# Substitutions in a minibinder against Jeotgalicoccus PtpB

The surface covered by the binder consisted of loops bearing two tyrosines and several acidic residues, bordered by helices. It belonged to PtpB, a low molecular weight protein-tyrosine-phosphatase from Jeotgalicoccus. Binding was never measured; all structures and outcomes were computed predictions.

Target sequence: MSKYLFICTGNTCRSPLAESYARQKFPKTDISSRGLYVAEDTTNSQSLEIIKDEHLPLPSLPQQLTEEDVKDSTLLVMGNGHKEIIKSRWPEANVQLISEYASEETADINDPYGGTKKDYDAVFYQLKHYIDKFKW

Starting 91-residue binder: GELPRRAARRARRIQRELRADPGMGPREVIRLLREFKDVLAEYERRGGDRRELKNDIRETLMLLMKHAAKLGDPEVDEVMEEVVELMYKPN

This is the structural model for those sequences.
């Protein structure tokens, strides 16, 4: 069984939303999330609000991406910058943009932090759009 | 001048320095990390709205993370975590 990790910078805003949505849609798939630079120990409250309103499972708490994770998993990242950072540190990583994994699109999922509810809703819709196309 | 314009100019200067020297050493990356921290802290202290700087913040942070990842230097990583903490701290 393949393990999949959604990756963003802090593992507080975007990747928890992706994790929670994907786990509901694909309950038999091994899905979690990680951050590149984890500084907080809780999921962002606006992301938790969406998770609660959409009746999604709670995400894992913020966790730093480790070398063991990289060896064991397919890494699904929010933007090309994240992909470049991971490949710079671990050149053999299996890392793909969420947009490219889902389809032939190349698109970044921008960080909603410091934004409004509309910004978080837009990120959730974009994640849902891509994850709905996954063949898990 | 205008508060968001000044902050944006400072961030873009940091971006230019980072792009100009892909092999930048740890001392210089730490200096730029701390300068970016100061730009954000001053902007917010004066009532600035981060949404007005969204693109410059995103670009500056990504360039800094790329340099930090290449270096693998523990002191650089510590200062990088301080910048991420400032950006993502709940309020």

Initially, binder helix 3 lay against target T9, Y37, G81, E84 and I85, while helix 4 and the terminal loop reached target residues including Y37, A39, E40, D111 and Y113. This design was the first lead.

## A68M and E85Y

Binder A68, in helix 3, grazed target Y37, while E85, in helix 4, rested on target A39 near the like-charged E40. If tested, A68M with E85Y would be expected to trail the current lead. No reliable binding orientation emerged; added bulk may have been responsible, but neither substitution was isolated.

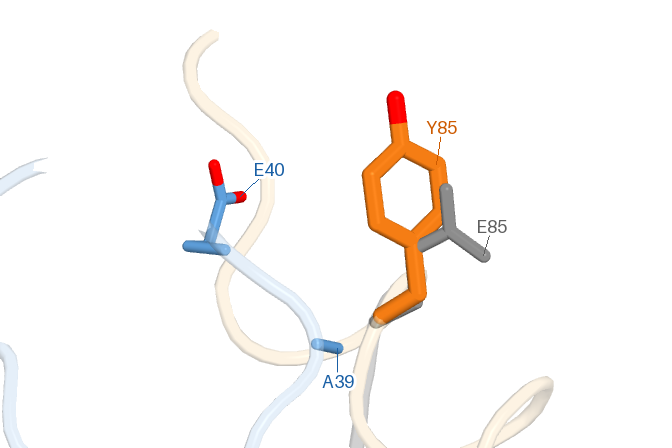
E85Y beside target A39 and E40, with the old side chain gray, the new one orange and target residues blue. Only one of the repeated predictions is pictured each time, with dashes for its possible hydrogen bonds; the text goes by what most predictions agree on, which may be fewer bonds.

## E81W

Binder E81, in helix 4, lightly touched target Y37 and A39. With E81W, predicted association was disfavored relative to the current lead. The binder could not be placed with confidence, perhaps because tryptophan was too large for this site.

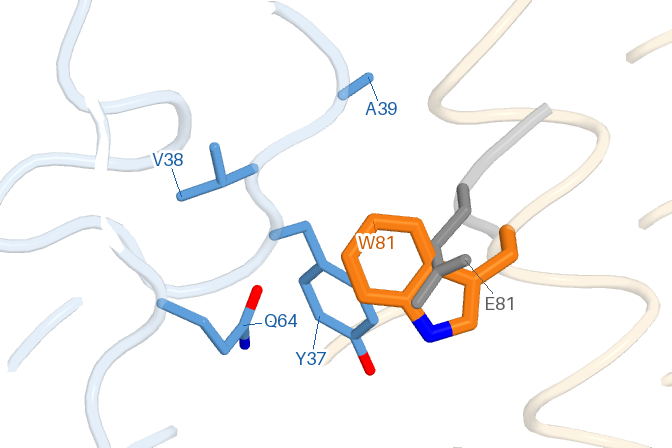
E81W with target Y37, V38, A39 and Q64.

## P90E

P90, in the binder's terminal loop, lay against target E40. In the model, P90E looked like a large improvement, and it became the current lead. Glutamate contacted target N44 and hydrogen-bonded to both the backbone and side chain of target S45, probably anchoring the loop as proline could not. Binder R50 and I57 also gained packing against target Y113, and binder D77 against target Y37.

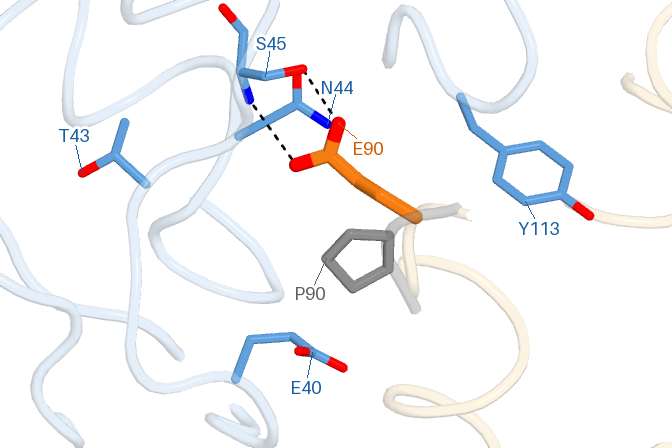
P90E with target E40, T43, N44, S45 and Y113.

## K89L

The neighboring binder residue, K89, now only brushed target E40. With K89L, predicted binding fell sharply. Leucine kept that marginal contact and the binder gained others elsewhere, so the contacts did not explain the decline.

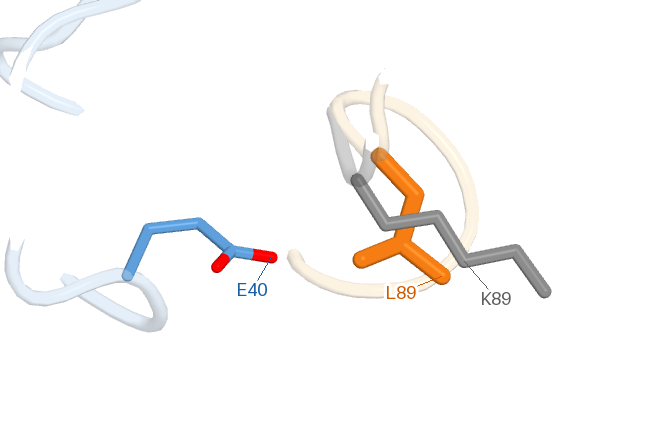
K89L with target E40.

## E90L

Binder E90 held the terminal loop against target N44 and S45. Binding was modelled for E90L, which hurt it greatly. Leucine only grazed target Y113, and contacts shifted along both interface helices. Its side chain could not form the hydrogen bonds to target S45, which likely accounted for the loss.

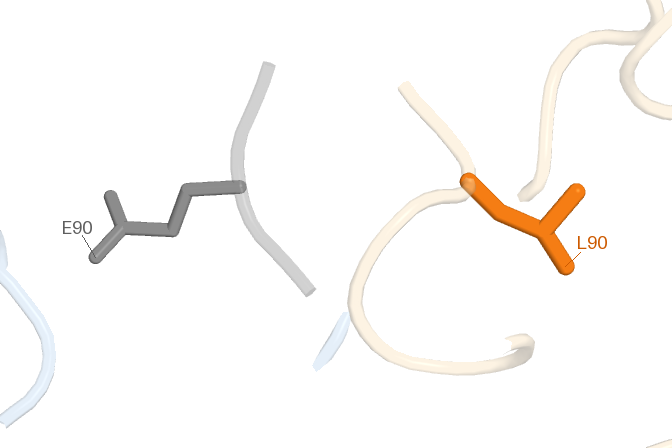
E90L, with the old binder laid onto the new pose and no target residue near enough to draw.

## K70W

Binder K70, in helix 3, scarcely reached target S88. If tested, K70W would be expected to fall behind the current lead. Tryptophan remained equally peripheral, while binder R50 and I57 lost their packing against target Y113, suggesting an indirect cost.

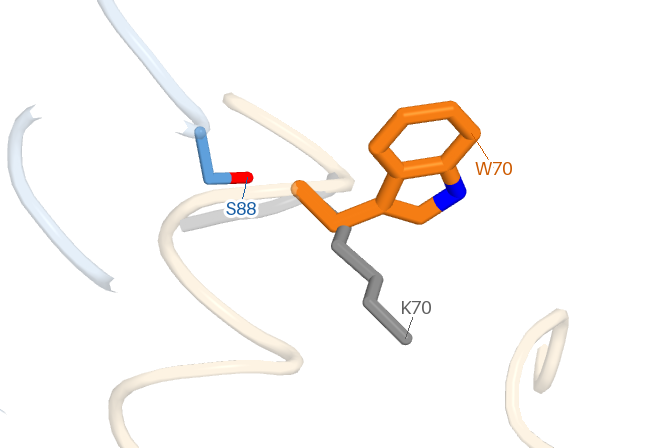
K70W with target S88.

## E81I

Binder E81 skimmed target Y37, V38, A39 and Q64. For the design carrying E81I, predicted association was favored over the current lead, and the substitution was retained alongside P90E. Isoleucine packed against target Y37 and A39, although binder V84 lost its contact with that tyrosine. A compact hydrophobic side chain probably suited the ring and methyl group better than charged glutamate or bulky tryptophan.

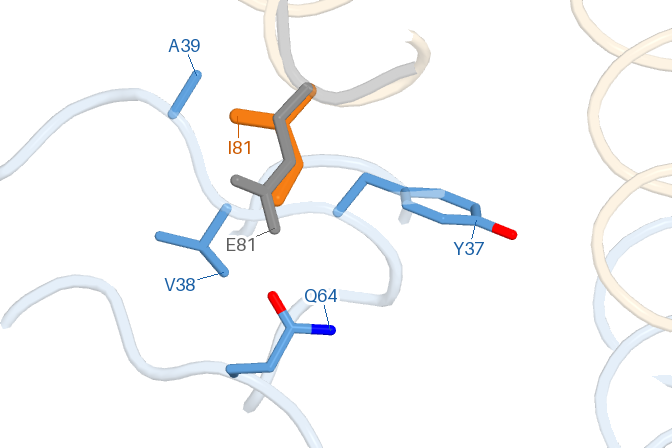
E81I with target Y37, V38, A39 and Q64.

## E85D and Y88F

In binder helix 4, E85 contacted target A39 near E40, while Y88 hydrogen-bonded to target D111 and lay against target Y113. The design with E85D and Y88F looked like a large step backward in the prediction. It had no dependable pose. Phenylalanine lacked the hydrogen-bonding hydroxyl, and aspartate kept the charge with less reach; either could have contributed.

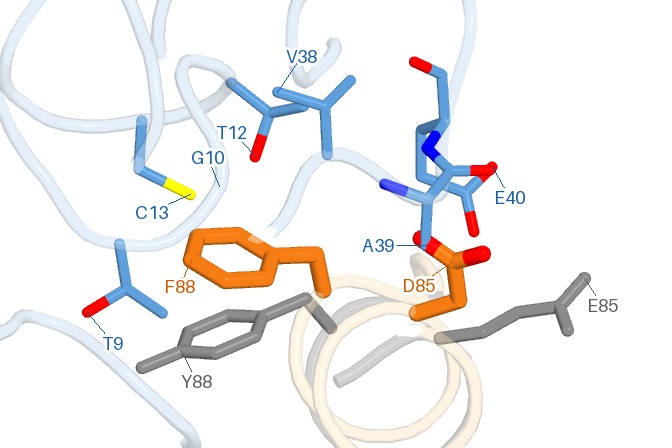
E85D and Y88F laid onto the earlier pose, with target T9, G10, T12, C13, V38, A39 and E40.

## I57R

Binder I57, in helix 3, rested on target Y113. With I57R, computed binding went down. Arginine hardly touched the ring, binder M87 lost contact with it, and binder R58 released target D111. New hydrogen bonds from the terminal loop apparently did not offset these losses.

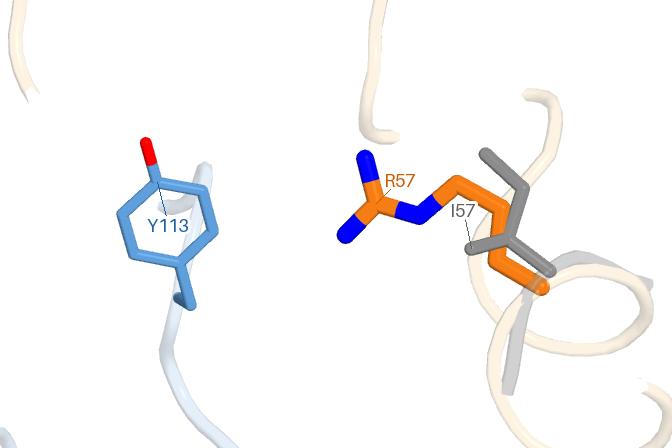
I57R with target Y113.

## I81L and E90S

Binder I81 covered target Y37 and A39, and binder E90 engaged target N44 and S45. Binding was computed for I81L with E90S, which weakened it severely. Leucine packed only against Y37, and serine made no stable target contact. Losing the loop anchor plausibly mattered, as with E90L, but the two effects were not separated.

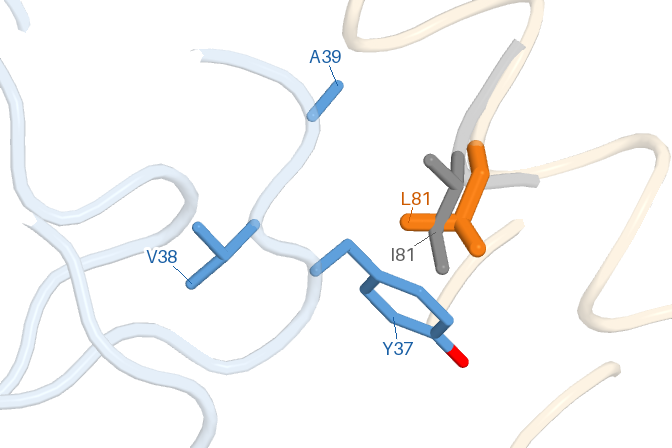
I81L with target Y37, V38 and A39.

## K66E

Binder K66, in helix 3, formed a salt bridge with target E84 and contacted target I85. In a test, K66E would be expected to come out far behind the current lead. Glutamate preserved the packing but lost the bridge, probably replacing attraction with repulsion.

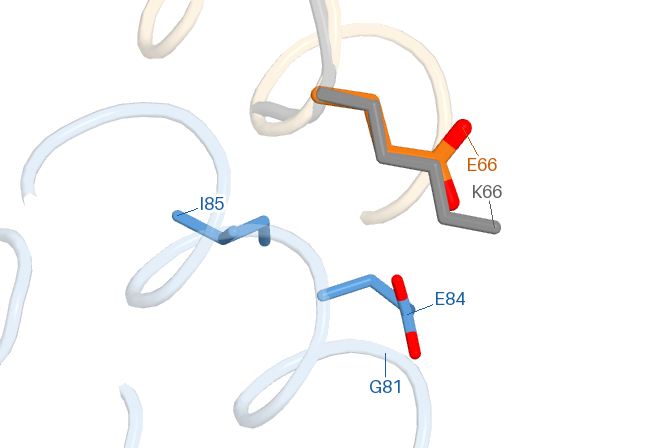
K66E with target G81, E84 and I85.

## K66Y and K70Q

Binder K66 paired with target E84, while binder K70 brushed target S88. With K66Y and K70Q, predicted association was about on par with the current lead, which was kept. The binder sat differently, with Y66 against target D111 and Q70 grazing target G81. This rearrangement may have compensated for the missing salt bridge.

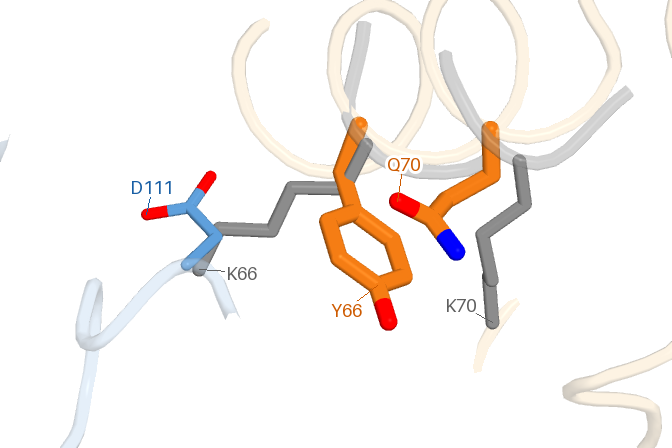
K66Y and K70Q with target D111, the old binder laid onto the new pose.

## I57F and R58I

In binder helix 3, I57 contacted target Y113, while R58 lay against target D111 and hydrogen-bonded to its backbone. Together, I57F and R58I looked like an improvement in the model, and both joined the current lead. Both new residues packed against target Y113, and I58 also against D111. Binder K54 gained contact with the same tyrosine and hydrogen bonds to target N110 and the D111 backbone. Fuller enclosure of the ring probably helped, though neither substitution could be credited alone.

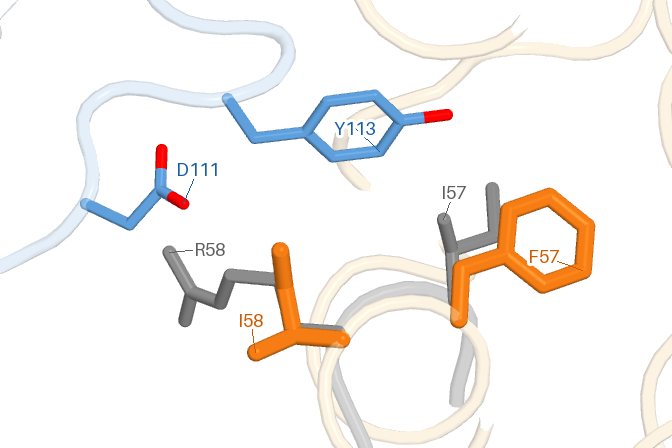
I57F and R58I with target D111 and Y113.

## A68I

Binder A68 made only glancing contact with target Y37. The effect of A68I was to lower predicted binding. Isoleucine engaged the ring no better, and binder K54 lost its hydrogen bond to target N110. Extra bulk may have disturbed helix 3, consistent with the design containing A68M.

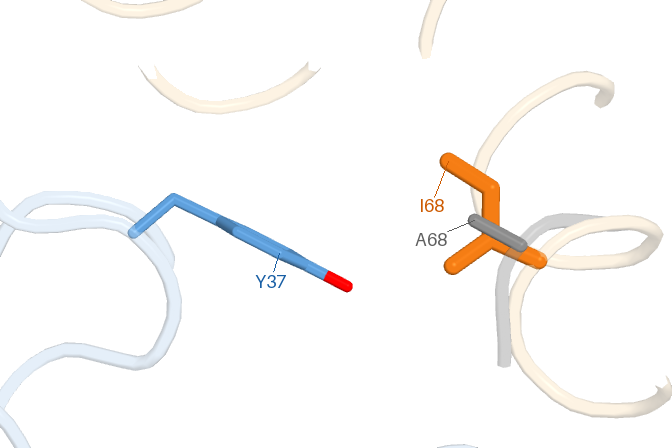
A68I with target Y37, the old binder laid onto the new pose.

## L61N

Binder L61, in helix 3, just reached target T9. Binding was modelled for L61N, which neither clearly helped nor hurt, and leucine was kept. Asparagine made similarly faint contact, suggesting that this position contributed little to the interface.

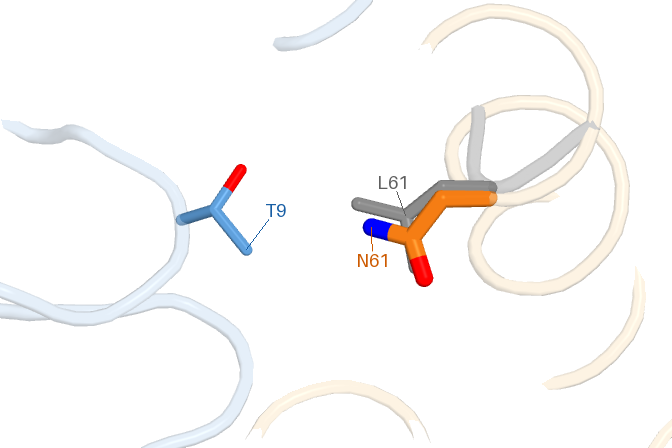
L61N with target T9.

## M65H and I81F

Binder M65, in helix 3, spanned target T9, Y37 and I85, while binder I81 met target Y37 and A39. If tested, M65H with I81F would be expected to trail the current lead by far. No trustworthy pose was obtained. Polar histidine may have replaced flexible methionine poorly, or phenylalanine may have crowded position 81, as proposed for tryptophan.

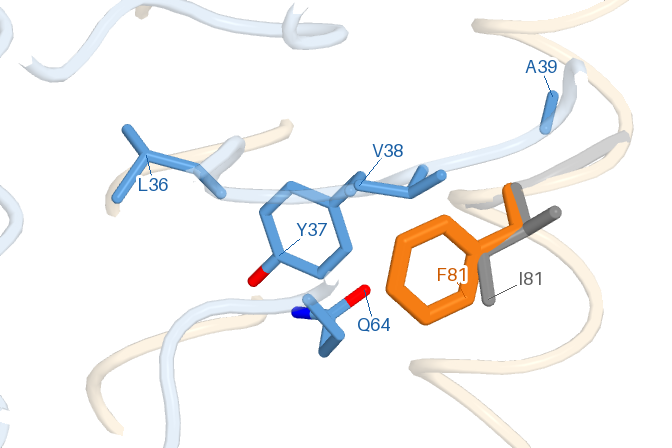
I81F laid onto the earlier pose, with target L36, Y37, V38, A39 and Q64.

## K54L and M62Y

In binder helix 3, K54 hydrogen-bonded to target N110 and D111 and touched target Y113, while M62 lay against target G81 and H82. With K54L and M62Y, predicted association was strongly disfavored relative to the current lead. Leucine kept only the Y113 contact, whereas Y62 retained its packing and added a hydrogen bond to target H82. Loss of the lysine's bonds was a plausible cause, although a cost from tyrosine could not be excluded.

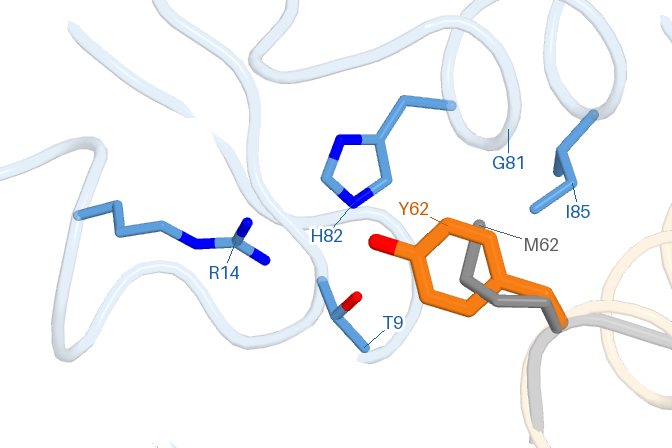
M62Y with target T9, R14, G81, H82 and I85.

## The design carrying I57F, R58I, E81I and P90E

The best design combined these four substitutions and was predicted to bind far better than the start.

Final sequence: GELPRRAARRARRIQRELRADPGMGPREVIRLLREFKDVLAEYERRGGDRRELKNDFIETLMLLMKHAAKLGDPEVDEVMIEVVELMYKEN

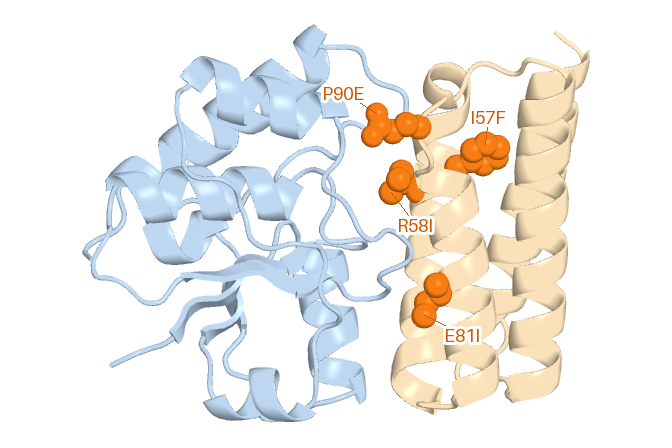
The final complex, with the target pale blue, the binder pale orange and the substituted side chains as orange spheres.

The predictions favored hydrophobic cover for both target tyrosines: binder F57, I58, M87 and Y88 around Y113, and binder M65, M80 and a compact I81 around Y37. They also favored polar anchors, most clearly binder E90 for target S45 and, in this pose, binder K66 for target E84. Support for the hydrogen bonds of binder K54 and Y88 was less direct, because each was replaced only in a paired design.

They disfavored leucine at binder positions 89 and 90, glutamate at 66, arginine at 57, tryptophan at 70 or 81, and added bulk at 68.